User: The target is a Glucodextranase-like C-terminal domain-containing protein from Thermus.
Target sequence: MLRRLWMVAATLVLALAQAQVQPPDPAQFGFPTVTASLIVQPWDYMRLGLGGLVLTVPSGAFGQDPVRLEILTGDPAYWQAYAPQGEKVVFAFALRVTDLKTGQRILRFAKPLHFSYYGPAITPDSHYLDVSLTSPPSVAPNPVKPNVEIFPLGPRHRNGRLSHPIVGAGVGWLVTSPATTSR
Starting binder, a 70-residue minibinder and the first template: MTDEDYRRIIALLVLYEDPAGRRSHGAIEYDPAPGVTRAAALARLLEVARQFRPDARPIRISVSDFLRPR

Predicted structure:
């Protein structure tokens, strides 16, 4: 009896923990603007260009259901506070992908997307940085900035273009360049 | 050799205008699955172009085609 109740309670705690580990909404973490939105069918193979951003979406990247793909952008000035010293944030973006049959967000992609970014600020010393949550919000009082960590991801550089694969939605990404002035 | 040695890439360059009259460009390339006609692929691309920018509408669309080896 008590062992069965403990196992049921442990199962409920695990289920509640999984329900409380929700995908971060990028709009809550500095990417408030939905700059692009489209329905992607599972057979679509597309390349999407928007400003300096190019995003390649191979067929089946999101599984077998139609999805809504959203590209969200953030203010580089906001993200400048999180950038490594000596780096200027050039572009801040996130992806939000919703399965239209289930209503659930897709966090891991079945195939990688390919991101590239180009513009006059991009040099071989530009970086592609991952934004992620490092700790639960219980460490920071509401409404304080979220606990985030910034990781370099090692992009490829070619002909004024920075590129990197994207294997899941994550929280978001930053593109930075050296903070060299007047050049 | 044959048409099966090539794939068709269809591209749109789209000029968008928002309610404030500001203009910007978007680009959409589509690599249709085998057996999809050009007309069907173009119809799909035009559908995407209408939804791509949430707060803007397409006011000019330029279409290009490419054939590439598989």
């Amino acid at each position: 009896m008590l062992r069965r109740l403990w196992m049921v309670a442990a199962t409920l705690v695990l289920a509640l923990a999984q329900a409380q580990v929700q995908p971060p909404d990028p709009a809550q973490f500095g990417f408030p603007t939905v700059t692009a939105s489209l329905i992607v069918q599972p057979w679509d193979y597309m390349r999407l260009g928007l400003g300096g951003l190019v995003l390649t979406v191979p067929s089946g990247a999101f599984g077998q259901d139609p999805v809504r793909l959203e590209i969200l952008t953030g203010d580089p000035a906001y993200w400048q506070a999180y950038a490594p010293q000596g780096e200027k944030v050039v572009f801040a973006f996130a992806l939000r992908v919703t399965d239209l049959k289930t209503g659930q967000r897709i966090l891991r992609f079945a195939k990688p997307l390919h991101f590239s970014y180009y513009g006059p600020a991009i040099t071989p010393d530009s970086h592609y940085l991952d934004v992620s949550l490092t700790s639960p919000p219980s460490v920071a009082p509401n409404p304080v900035k979220p606990n985030v960590e910034i990781f370099p991801l090692g992009p490829r550089h070619r002909n004024g273009r920075l590129s990197h694969p994207i294997v899941g939605a994550g929280v978001g990404w930053l593109v930075t360049s050296p903070a060299t002035t007047s050049r | 050799m044959t048409d099966e040695d090539y794939r068709r890439i269809i591209a749109l360059l789209v000029l968008y205008e928002d309610p404030a009259g500001r203009r910007s460009h978007g680009a959409i390339e589509y690599d249709p699955a085998p057996g999809v006609t050009r007309a069907a692929a173009l119809a799909r691309l035009l559908e995407v172009a209408r939804q791509f920018r949430p707060d803007a509408r397409p006011i000019r669309i330029s279409v290009s085609d490419f054939l590439r080896p598989r």
Structures and binding changes here are all computed, not measured: each change reflects how favorably a structure prediction model rates that variant's interface. Step 1 is Arg44Tyr/Phe52Gln, both on the binder's helix. What do the old residues do, and how does the pair fare?

Model: In the template, Arg44 forms a salt bridge with the target's Asp44, its side chain hydrogen-bonds to the backbone of Ile39, and it packs against Met46. Phe52 sits against target residues Ala36, Leu38 and Leu48, while its backbone hydrogen-bonds with that of Ser37.

Predicted affinity decreases sharply, and the template stays as it is. The model no longer places the complex with confidence, so no new contacts can be read. Tyr44 cannot supply the positive charge that faces Asp44, and Gln52 is polar where Phe52 met mostly nonpolar side chains. Either loss could matter, and this step doesn't separate them.

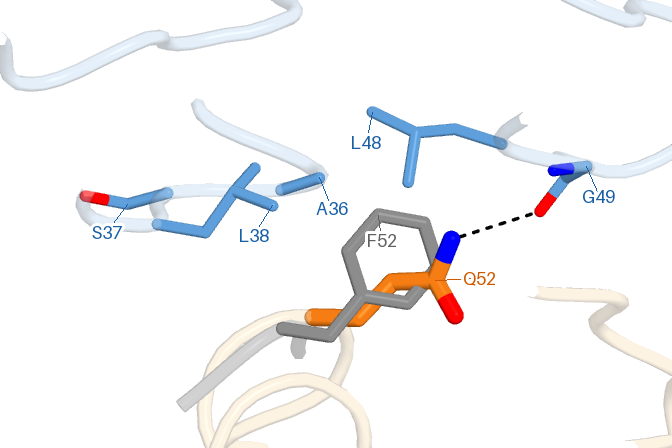
Binder edit Phe52Gln near target residues Ala36, Ser37, Leu38, Leu48 and Gly49, with the old side chain in gray, the new one in orange and the target in blue. Only one of the repeated predictions is pictured each time, with dashes for its possible hydrogen bonds; only those that persist from model to model count as bonds in the text.

User: Step 2 is Ala43Arg/Gln51Leu, again on the helix. Is either residue at the interface?

Model: Ala43 has no steady contact with the target. Gln51 does: it packs on Leu38, and its side chain hydrogen-bonds to the backbone of Ile39.

The pair is disfavored by the calculation, plainly though not drastically, and isn't carried forward. Arg43 still finds no steady partner, and Leu51 only grazes Ser37. A likely reason is that leucine's side chain cannot hydrogen-bond, so the link to Ile39 goes, and the packing on Leu38 goes with it. Any effect of Arg43 remains unseparated.

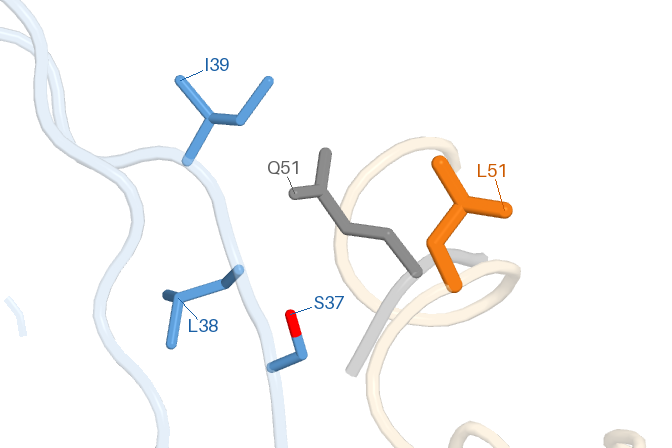
Binder edit Gln51Leu, shown with target residues Ser37, Leu38 and Ile39.

User: Step 3 is Ile28Glu/Val48Ile. One residue is on the second strand, the other on the helix. What do they touch?

Model: Ile28 packs on the target's Leu48. Val48 packs on Leu38 and Met46.

The model sees essentially no change, so the template is kept. Glu28 still lies against Leu48, while Ile48 keeps Leu38 but loses Met46. Perhaps Glu28 is tolerated because the carbon part of its side chain can still rest on a leucine. With two edits together, though, a small gain and a small loss could also be canceling out.

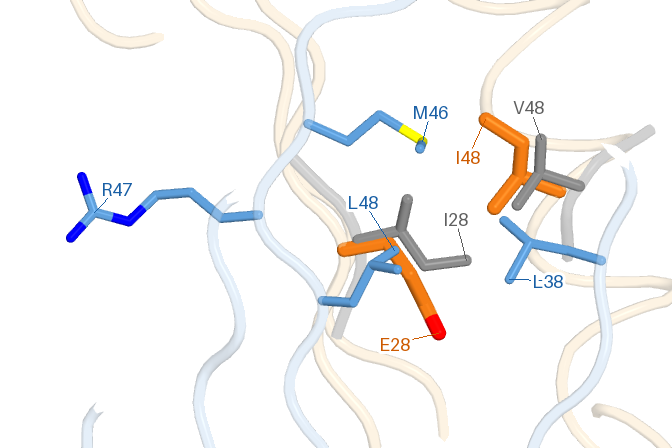
Binder edits Val48Ile and Ile28Glu, with target residues Leu38, Met46, Arg47 and Leu48.

User: Step 4 brings in two large aromatics, Gln51Phe/Pro54Trp. What is there beforehand?

Model: Gln51 has the contacts already described, with Leu38 and the backbone of Ile39. Pro54, in the loop after the helix, packs on the target's Ala36.

This variant is far less likely to bind, by the model, and the template stands. There is no trustworthy arrangement of the two chains from which to read contacts. One plausible reason is size: both new side chains are much bulkier than the ones they replace. Which of them does the harm can't be told.

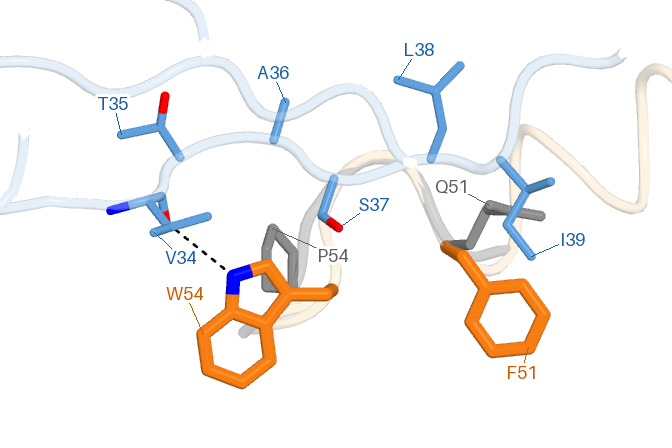
Binder edits Pro54Trp and Gln51Phe, with target residues Val34, Thr35, Ala36, Ser37, Leu38 and Ile39.

User: Step 5 is Glu29Tyr/Phe52His. Phe52 comes up again, this time with a strand residue. What is Glu29's role?

Model: Glu29, on the second strand, pairs backbone to backbone with the target's Arg47 through a hydrogen bond, and its side chain packs on that same arginine. Phe52 still covers Ala36, Leu38 and Leu48.

The pair is expected to reduce affinity greatly, and it is dropped. Again the predicted complex is too uncertain to give contacts. Tyr29 removes a negative charge beside Arg47, and His52 is more polar than phenylalanine in a largely nonpolar spot. Both are reasonable suspects, and neither is isolated.

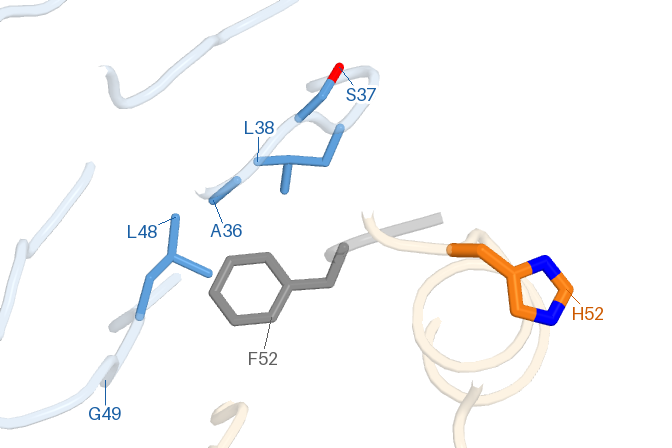
Binder edit Phe52His laid onto the earlier design's pose, with target residues Ala36, Ser37, Leu38, Leu48 and Gly49.

User: Step 6 is Asp31Ala/Arg44Gln. What does Asp31 contribute?

Model: Asp31, on the second strand, forms a backbone-to-backbone hydrogen bond with the target's Tyr45 and packs on its side chain. Arg44 has its salt bridge with Asp44, its bond to the backbone of Ile39 and its packing on Met46.

Predicted affinity falls by a large margin, so the template doesn't change. Ala31 keeps both of Asp31's contacts. Gln44 has only a marginal touch on Asp44, and nearby Tyr30 and Gln51 lose their contacts with Asp44, Leu38 and Ile39. Arg7 does gain packing on Tyr45. The contacts point toward position 44, where an uncharged glutamine cannot form the salt bridge, but the pairing leaves that an inference.

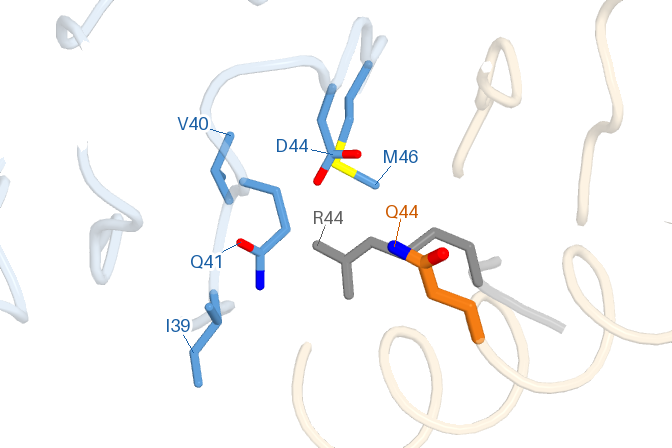
Binder edit Arg44Gln, with target residues Ile39, Val40, Gln41, Asp44 and Met46.

User: Step 7 is a single edit, Ser62Glu, on the third strand. Does it reach the target?

Model: Ser62 has no steady contact with the target.

The calculation rates the variant about level with the template, which is retained. Glu62 doesn't find a steady contact either. That fits a position away from the interface, where a new charge has little to act on.

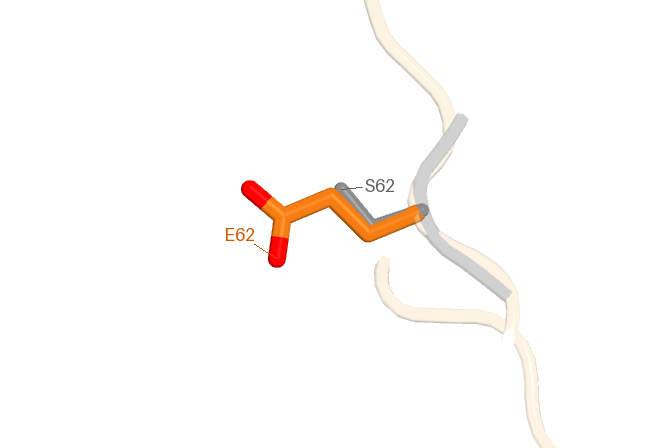
Binder edit Ser62Glu, with no target residue close enough to be drawn.

User: Step 8 is Asp31Gly/Pro54Ser. Both positions have been edited before, with other partners. How does this combination do?

Model: Asp31 starts with its backbone bond to Tyr45 and its packing there, and Pro54 with its packing on Ala36.

This pair is favored by the calculation, a clear gain, and it becomes the new template. Gly31 keeps the backbone bond but, having no side chain, gives up the packing. Arg7 and Ile9 on the first strand now pack on Tyr45 instead. Ser54's side chain hydrogen-bonds to the backbone of Val34. There are costs too: Val48 leaves Leu38, and Arg53 loses its bond to the backbone of Thr35. Less bulk at position 31 may make room around Tyr45, and serine adds polarity that proline's side chain lacks, but the credit can't be divided between them.

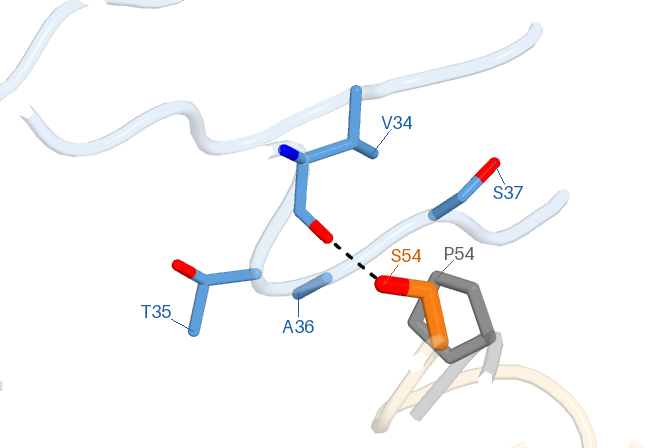
Binder edit Pro54Ser, with target residues Val34, Thr35, Ala36 and Ser37.

User: So the template now has Gly31 and Ser54. Step 9 is Arg7Trp/Tyr30Leu, on strands one and two. What do they touch?

Model: Arg7 packs on the target's Tyr45. Tyr30 hydrogen-bonds to Asp44 and packs on both Asp44 and Met46.

The variant is much less likely to bind, by the model, and the template holds. Trp7 still packs on Tyr45, though neighboring Ile9 no longer does. Leu30 retains Met46 but has nothing to offer Asp44, since its side chain is purely nonpolar. That lost polar contact is a likely contributor, though Trp7 may share the blame.

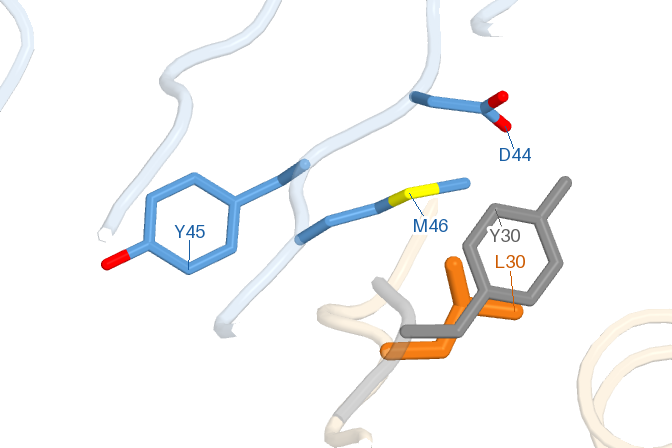
Binder edit Tyr30Leu, with target residues Asp44, Tyr45 and Met46.

User: Step 10 is Gly26Glu alone, at the second strand. What does the glycine do there?

Model: Very little: Gly26 makes only slight contact with the target's Gly49 and Leu50.

The edit is expected to enhance affinity clearly, and Glu26 joins the template. It packs on Gly49 and Leu50, and its side chain hydrogen-bonds to the backbone of Gly51. Val48 also regains Leu38, while Ile28 loses Leu48 and Arg53 loses Leu50. Because this is a single edit, the gain belongs to it. The probable reason is that glutamate brings a long, polar side chain to a place where glycine has none.

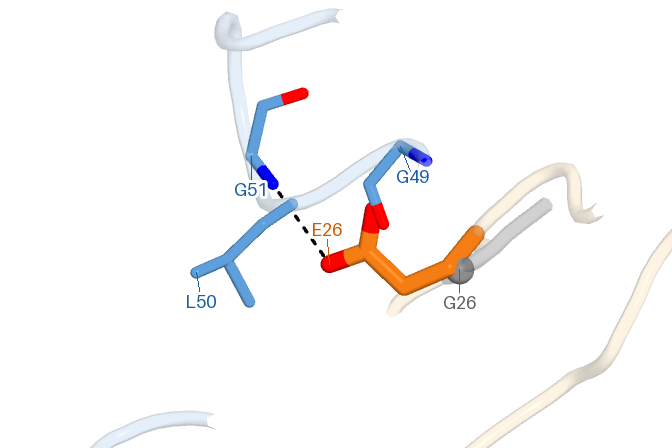
Binder edit Gly26Glu, with target residues Gly49, Leu50 and Gly51.

User: The template now carries Glu26, Gly31 and Ser54. Step 11 is Glu29Thr, also alone. What is at stake?

Model: The Glu29 side chain lies against the target's Arg47, and the backbone bond joins the same two residues.

Predicted affinity decreases heavily, and Glu29 stays. Thr29 keeps the backbone bond but not the side-chain packing. Arg7 and Ile9 also lose Tyr45. With no second edit to confuse matters, the model's preference for glutamate over threonine here is clear. Threonine is shorter and uncharged, so it can't offer Arg47 an opposite charge.

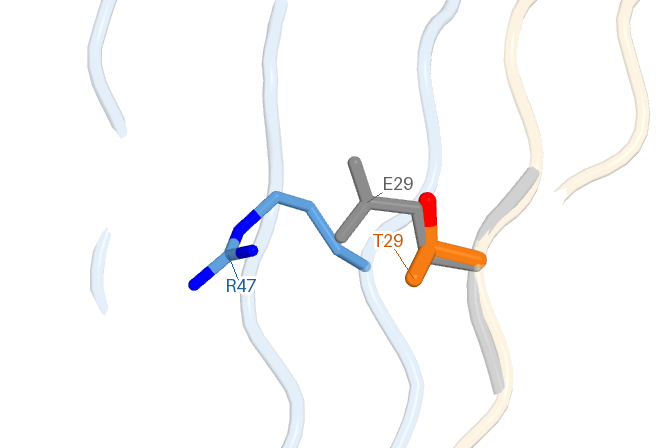
Binder edit Glu29Thr, with target residue Arg47.

User: Step 12 is Tyr30Arg/Arg68Pro. Where is Arg68, and what does it face?

Model: Arg68 is on the third strand, close to the target's Arg47, so two positive charges sit near each other. Tyr30 still bonds to Asp44 and packs on it and on Met46.

The result is strongly disfavored by the calculation, and the template is unchanged. Some of the new contacts look attractive: Arg30 forms a salt bridge with Asp44, and Glu29 forms one with Arg47. Pro68 has no steady contact. Against that, the packing on Met46 goes, as does that of Arg7 and Ile9 on Tyr45. It seems that charge alone doesn't replace tyrosine's aromatic surface, though Pro68 could also be at fault.

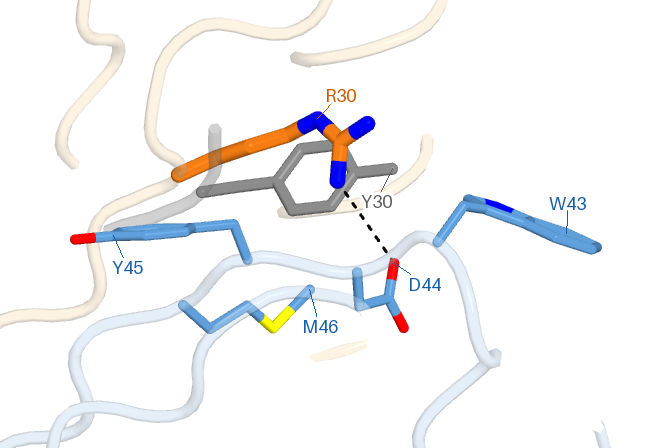
Binder edit Tyr30Arg, with target residues Trp43, Asp44, Tyr45 and Met46.

User: Step 13 is Arg68Asp by itself. Does reversing that charge matter?

Model: It replaces the arginine that sits near the target's Arg47 with an acidic residue.

Binding is predicted to stay about the same, so Arg68 remains. Asp68 does form a salt bridge with Arg47, as opposite charges would suggest, and Glu29 forms one too. The contacts don't explain why these additions bring no benefit.

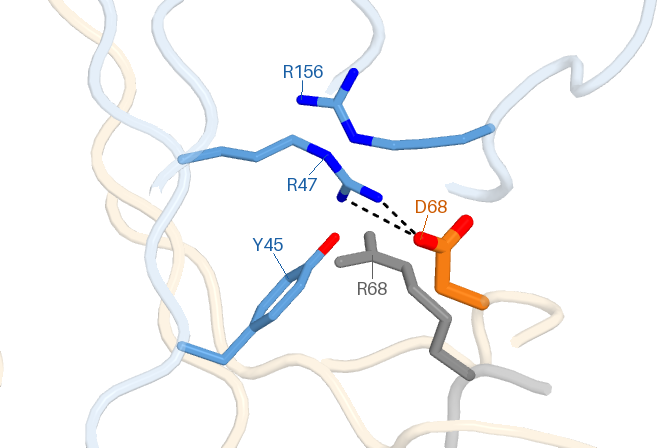
Binder edit Arg68Asp, with target residues Tyr45, Arg47 and Arg156.

User: Step 14 is Ser54Leu/Arg68Leu. What does Ser54 hold in the current template?

Model: Its side chain hydrogen-bonds to the backbone of Val34, and its backbone pairs with that of Thr35. Arg68 is the residue near Arg47.

By the model, this pair is far less likely to bind, and it is rejected. Leu54 packs on Val34, Thr35 and Ser37 and keeps the backbone bond to Thr35, while Leu68 just brushes Tyr45. The extra packing doesn't rescue the design. Leucine cannot make serine's side-chain hydrogen bond, which may be part of the reason, but the two edits aren't separated.

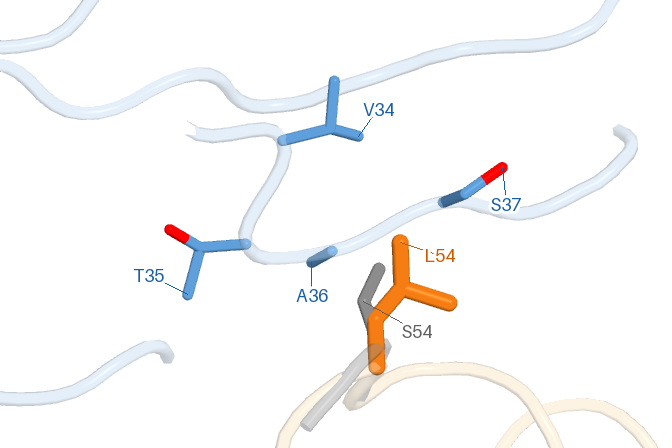
Binder edit Ser54Leu, with target residues Val34, Thr35, Ala36 and Ser37.

User: Step 15 is Ala27Gly/Tyr30His, both on the second strand. How do these start out?

Model: Ala27 contributes a backbone-to-backbone hydrogen bond with the target's Gly49. Tyr30 has its usual contacts with Asp44 and Met46.

A large drop in predicted affinity follows, and the template survives. Gly27 keeps its backbone bond. His30 still bonds to Asp44 and packs on Met46, and it adds Trp43; Glu29 even gains a salt bridge with Arg47. What disappears is the packing of Arg7 and Ile9 on Tyr45. That loss seems small beside the size of the drop, so the contacts explain it only in part.

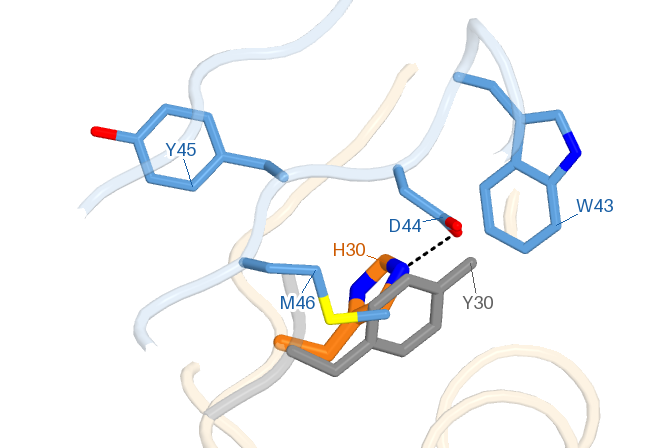
Binder edit Tyr30His, with target residues Trp43, Asp44, Tyr45 and Met46.

User: Step 16 is Tyr30Lys/Arg53Gln. What is Arg53 doing by now?

Model: Arg53, in the loop after the helix, makes only light contact with the target's Thr35 and Leu50. Tyr30 is the more engaged of the two, at Asp44 and Met46.

The calculation marks the pair down severely, and neither edit is kept. No dependable complex is predicted, so what Lys30 and Gln53 would touch is unknown. Lysine could in principle attract Asp44, but it lacks an aromatic ring to set against Met46. That is a tentative reading, with Gln53 changed as well.

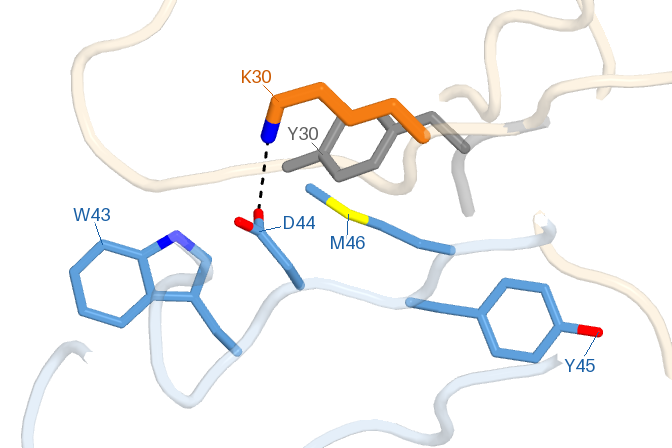
Binder edit Tyr30Lys, with target residues Trp43, Asp44, Tyr45 and Met46.

User: Step 17 is Arg7Tyr/Phe52Asn. What do these two contribute in the template?

Model: Arg7 packs on Tyr45. Phe52 covers Ala36, Leu38 and Leu48, with its backbone bonded to Ser37.

This is expected to reduce affinity greatly, and the template remains. Tyr7 has no steady contact, and Asn52 only skims Thr35, Ala36 and Gly49. Ile9 leaves Tyr45, and Ser54 loses its backbone bond to Thr35. Asparagine is small and polar, a poor substitute for phenylalanine's broad nonpolar surface, which probably accounts for some of the loss.

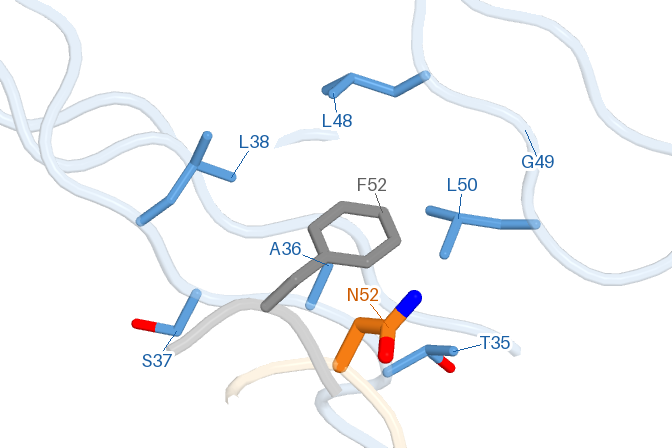
Binder edit Phe52Asn, with target residues Thr35, Ala36, Ser37, Leu38, Leu48, Gly49 and Leu50.

User: Step 18 is Glu26Ala/Ser54Pro. What would be given up?

Model: Glu26 packs on Gly49 and Leu50 and bonds to the backbone of Gly51. Ser54 bonds to the backbones of Val34 and Thr35.

The prediction hardly moves, and the template is kept. Ala26 makes only faint contact with Gly49 and Leu50, as might be expected of so short a side chain. Pro54 packs on Val34 and Ala36, and Arg53 regains Leu50 and its bond to the backbone of Thr35. These gains may offset the losses, but the pair can't show how much each position matters.

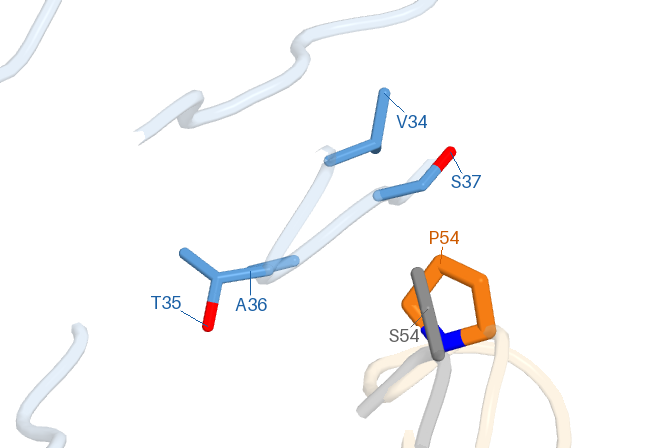
Binder edit Ser54Pro, with target residues Val34, Thr35, Ala36 and Ser37.

User: Which design is the overall best, then, and what does this target want from a binder?

Model: The best is the template after step 10, the start plus Gly26Glu, Asp31Gly and Pro54Ser. Its predicted affinity is far higher than the starting design's, and its interface is predicted with confidence.
Final design: MTDEDYRRIIALLVLYEDPAGRRSHEAIEYGPAPGVTRAAALARLLEVARQFRSDARPIRISVSDFLRPR

The predictions favor a binder whose second strand pairs with the target's strand around Tyr45 to Gly49, while its helix covers Ala36, Leu38 and Leu48. On that strand, Glu29 is the best-supported choice: threonine alone costs a great deal, and tyrosine fails in a pair. An acidic side chain suits Arg47. Position 30 favors tyrosine, which combines a polar contact to Asp44 with aromatic packing on Met46. Leucine, arginine, histidine and lysine all do far worse there, though always alongside another edit.

On the helix, position 52 favors a large nonpolar aromatic. Glutamine, histidine and asparagine all accompany steep losses, again in pairs. Position 44 favors arginine, facing Asp44; tyrosine and glutamine both appear in poor pairs.

At position 26, glutamate is a clear gain over glycine, yet alanine there, combined with Pro54, scores about the same, so glutamate may not be essential. Position 54 accepts serine or proline, while tryptophan and leucine occur only in strongly disfavored pairs. Glycine at 31 belongs to a successful pair, but its own share is unknown.

What to avoid, on this evidence, is polar replacement of Phe52, loss of charge at Glu29 or Arg44, and bulky side chains at position 54. Extra salt bridges are no guarantee either: the one Asp68 makes with Arg47 brings no predicted gain.

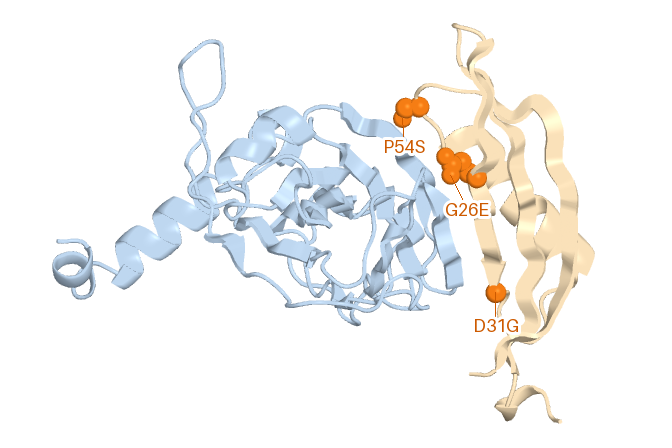
The whole final complex, with the target in pale blue, the binder in pale orange, and the side chains that differ from the start, at positions 26, 31 and 54, as orange spheres.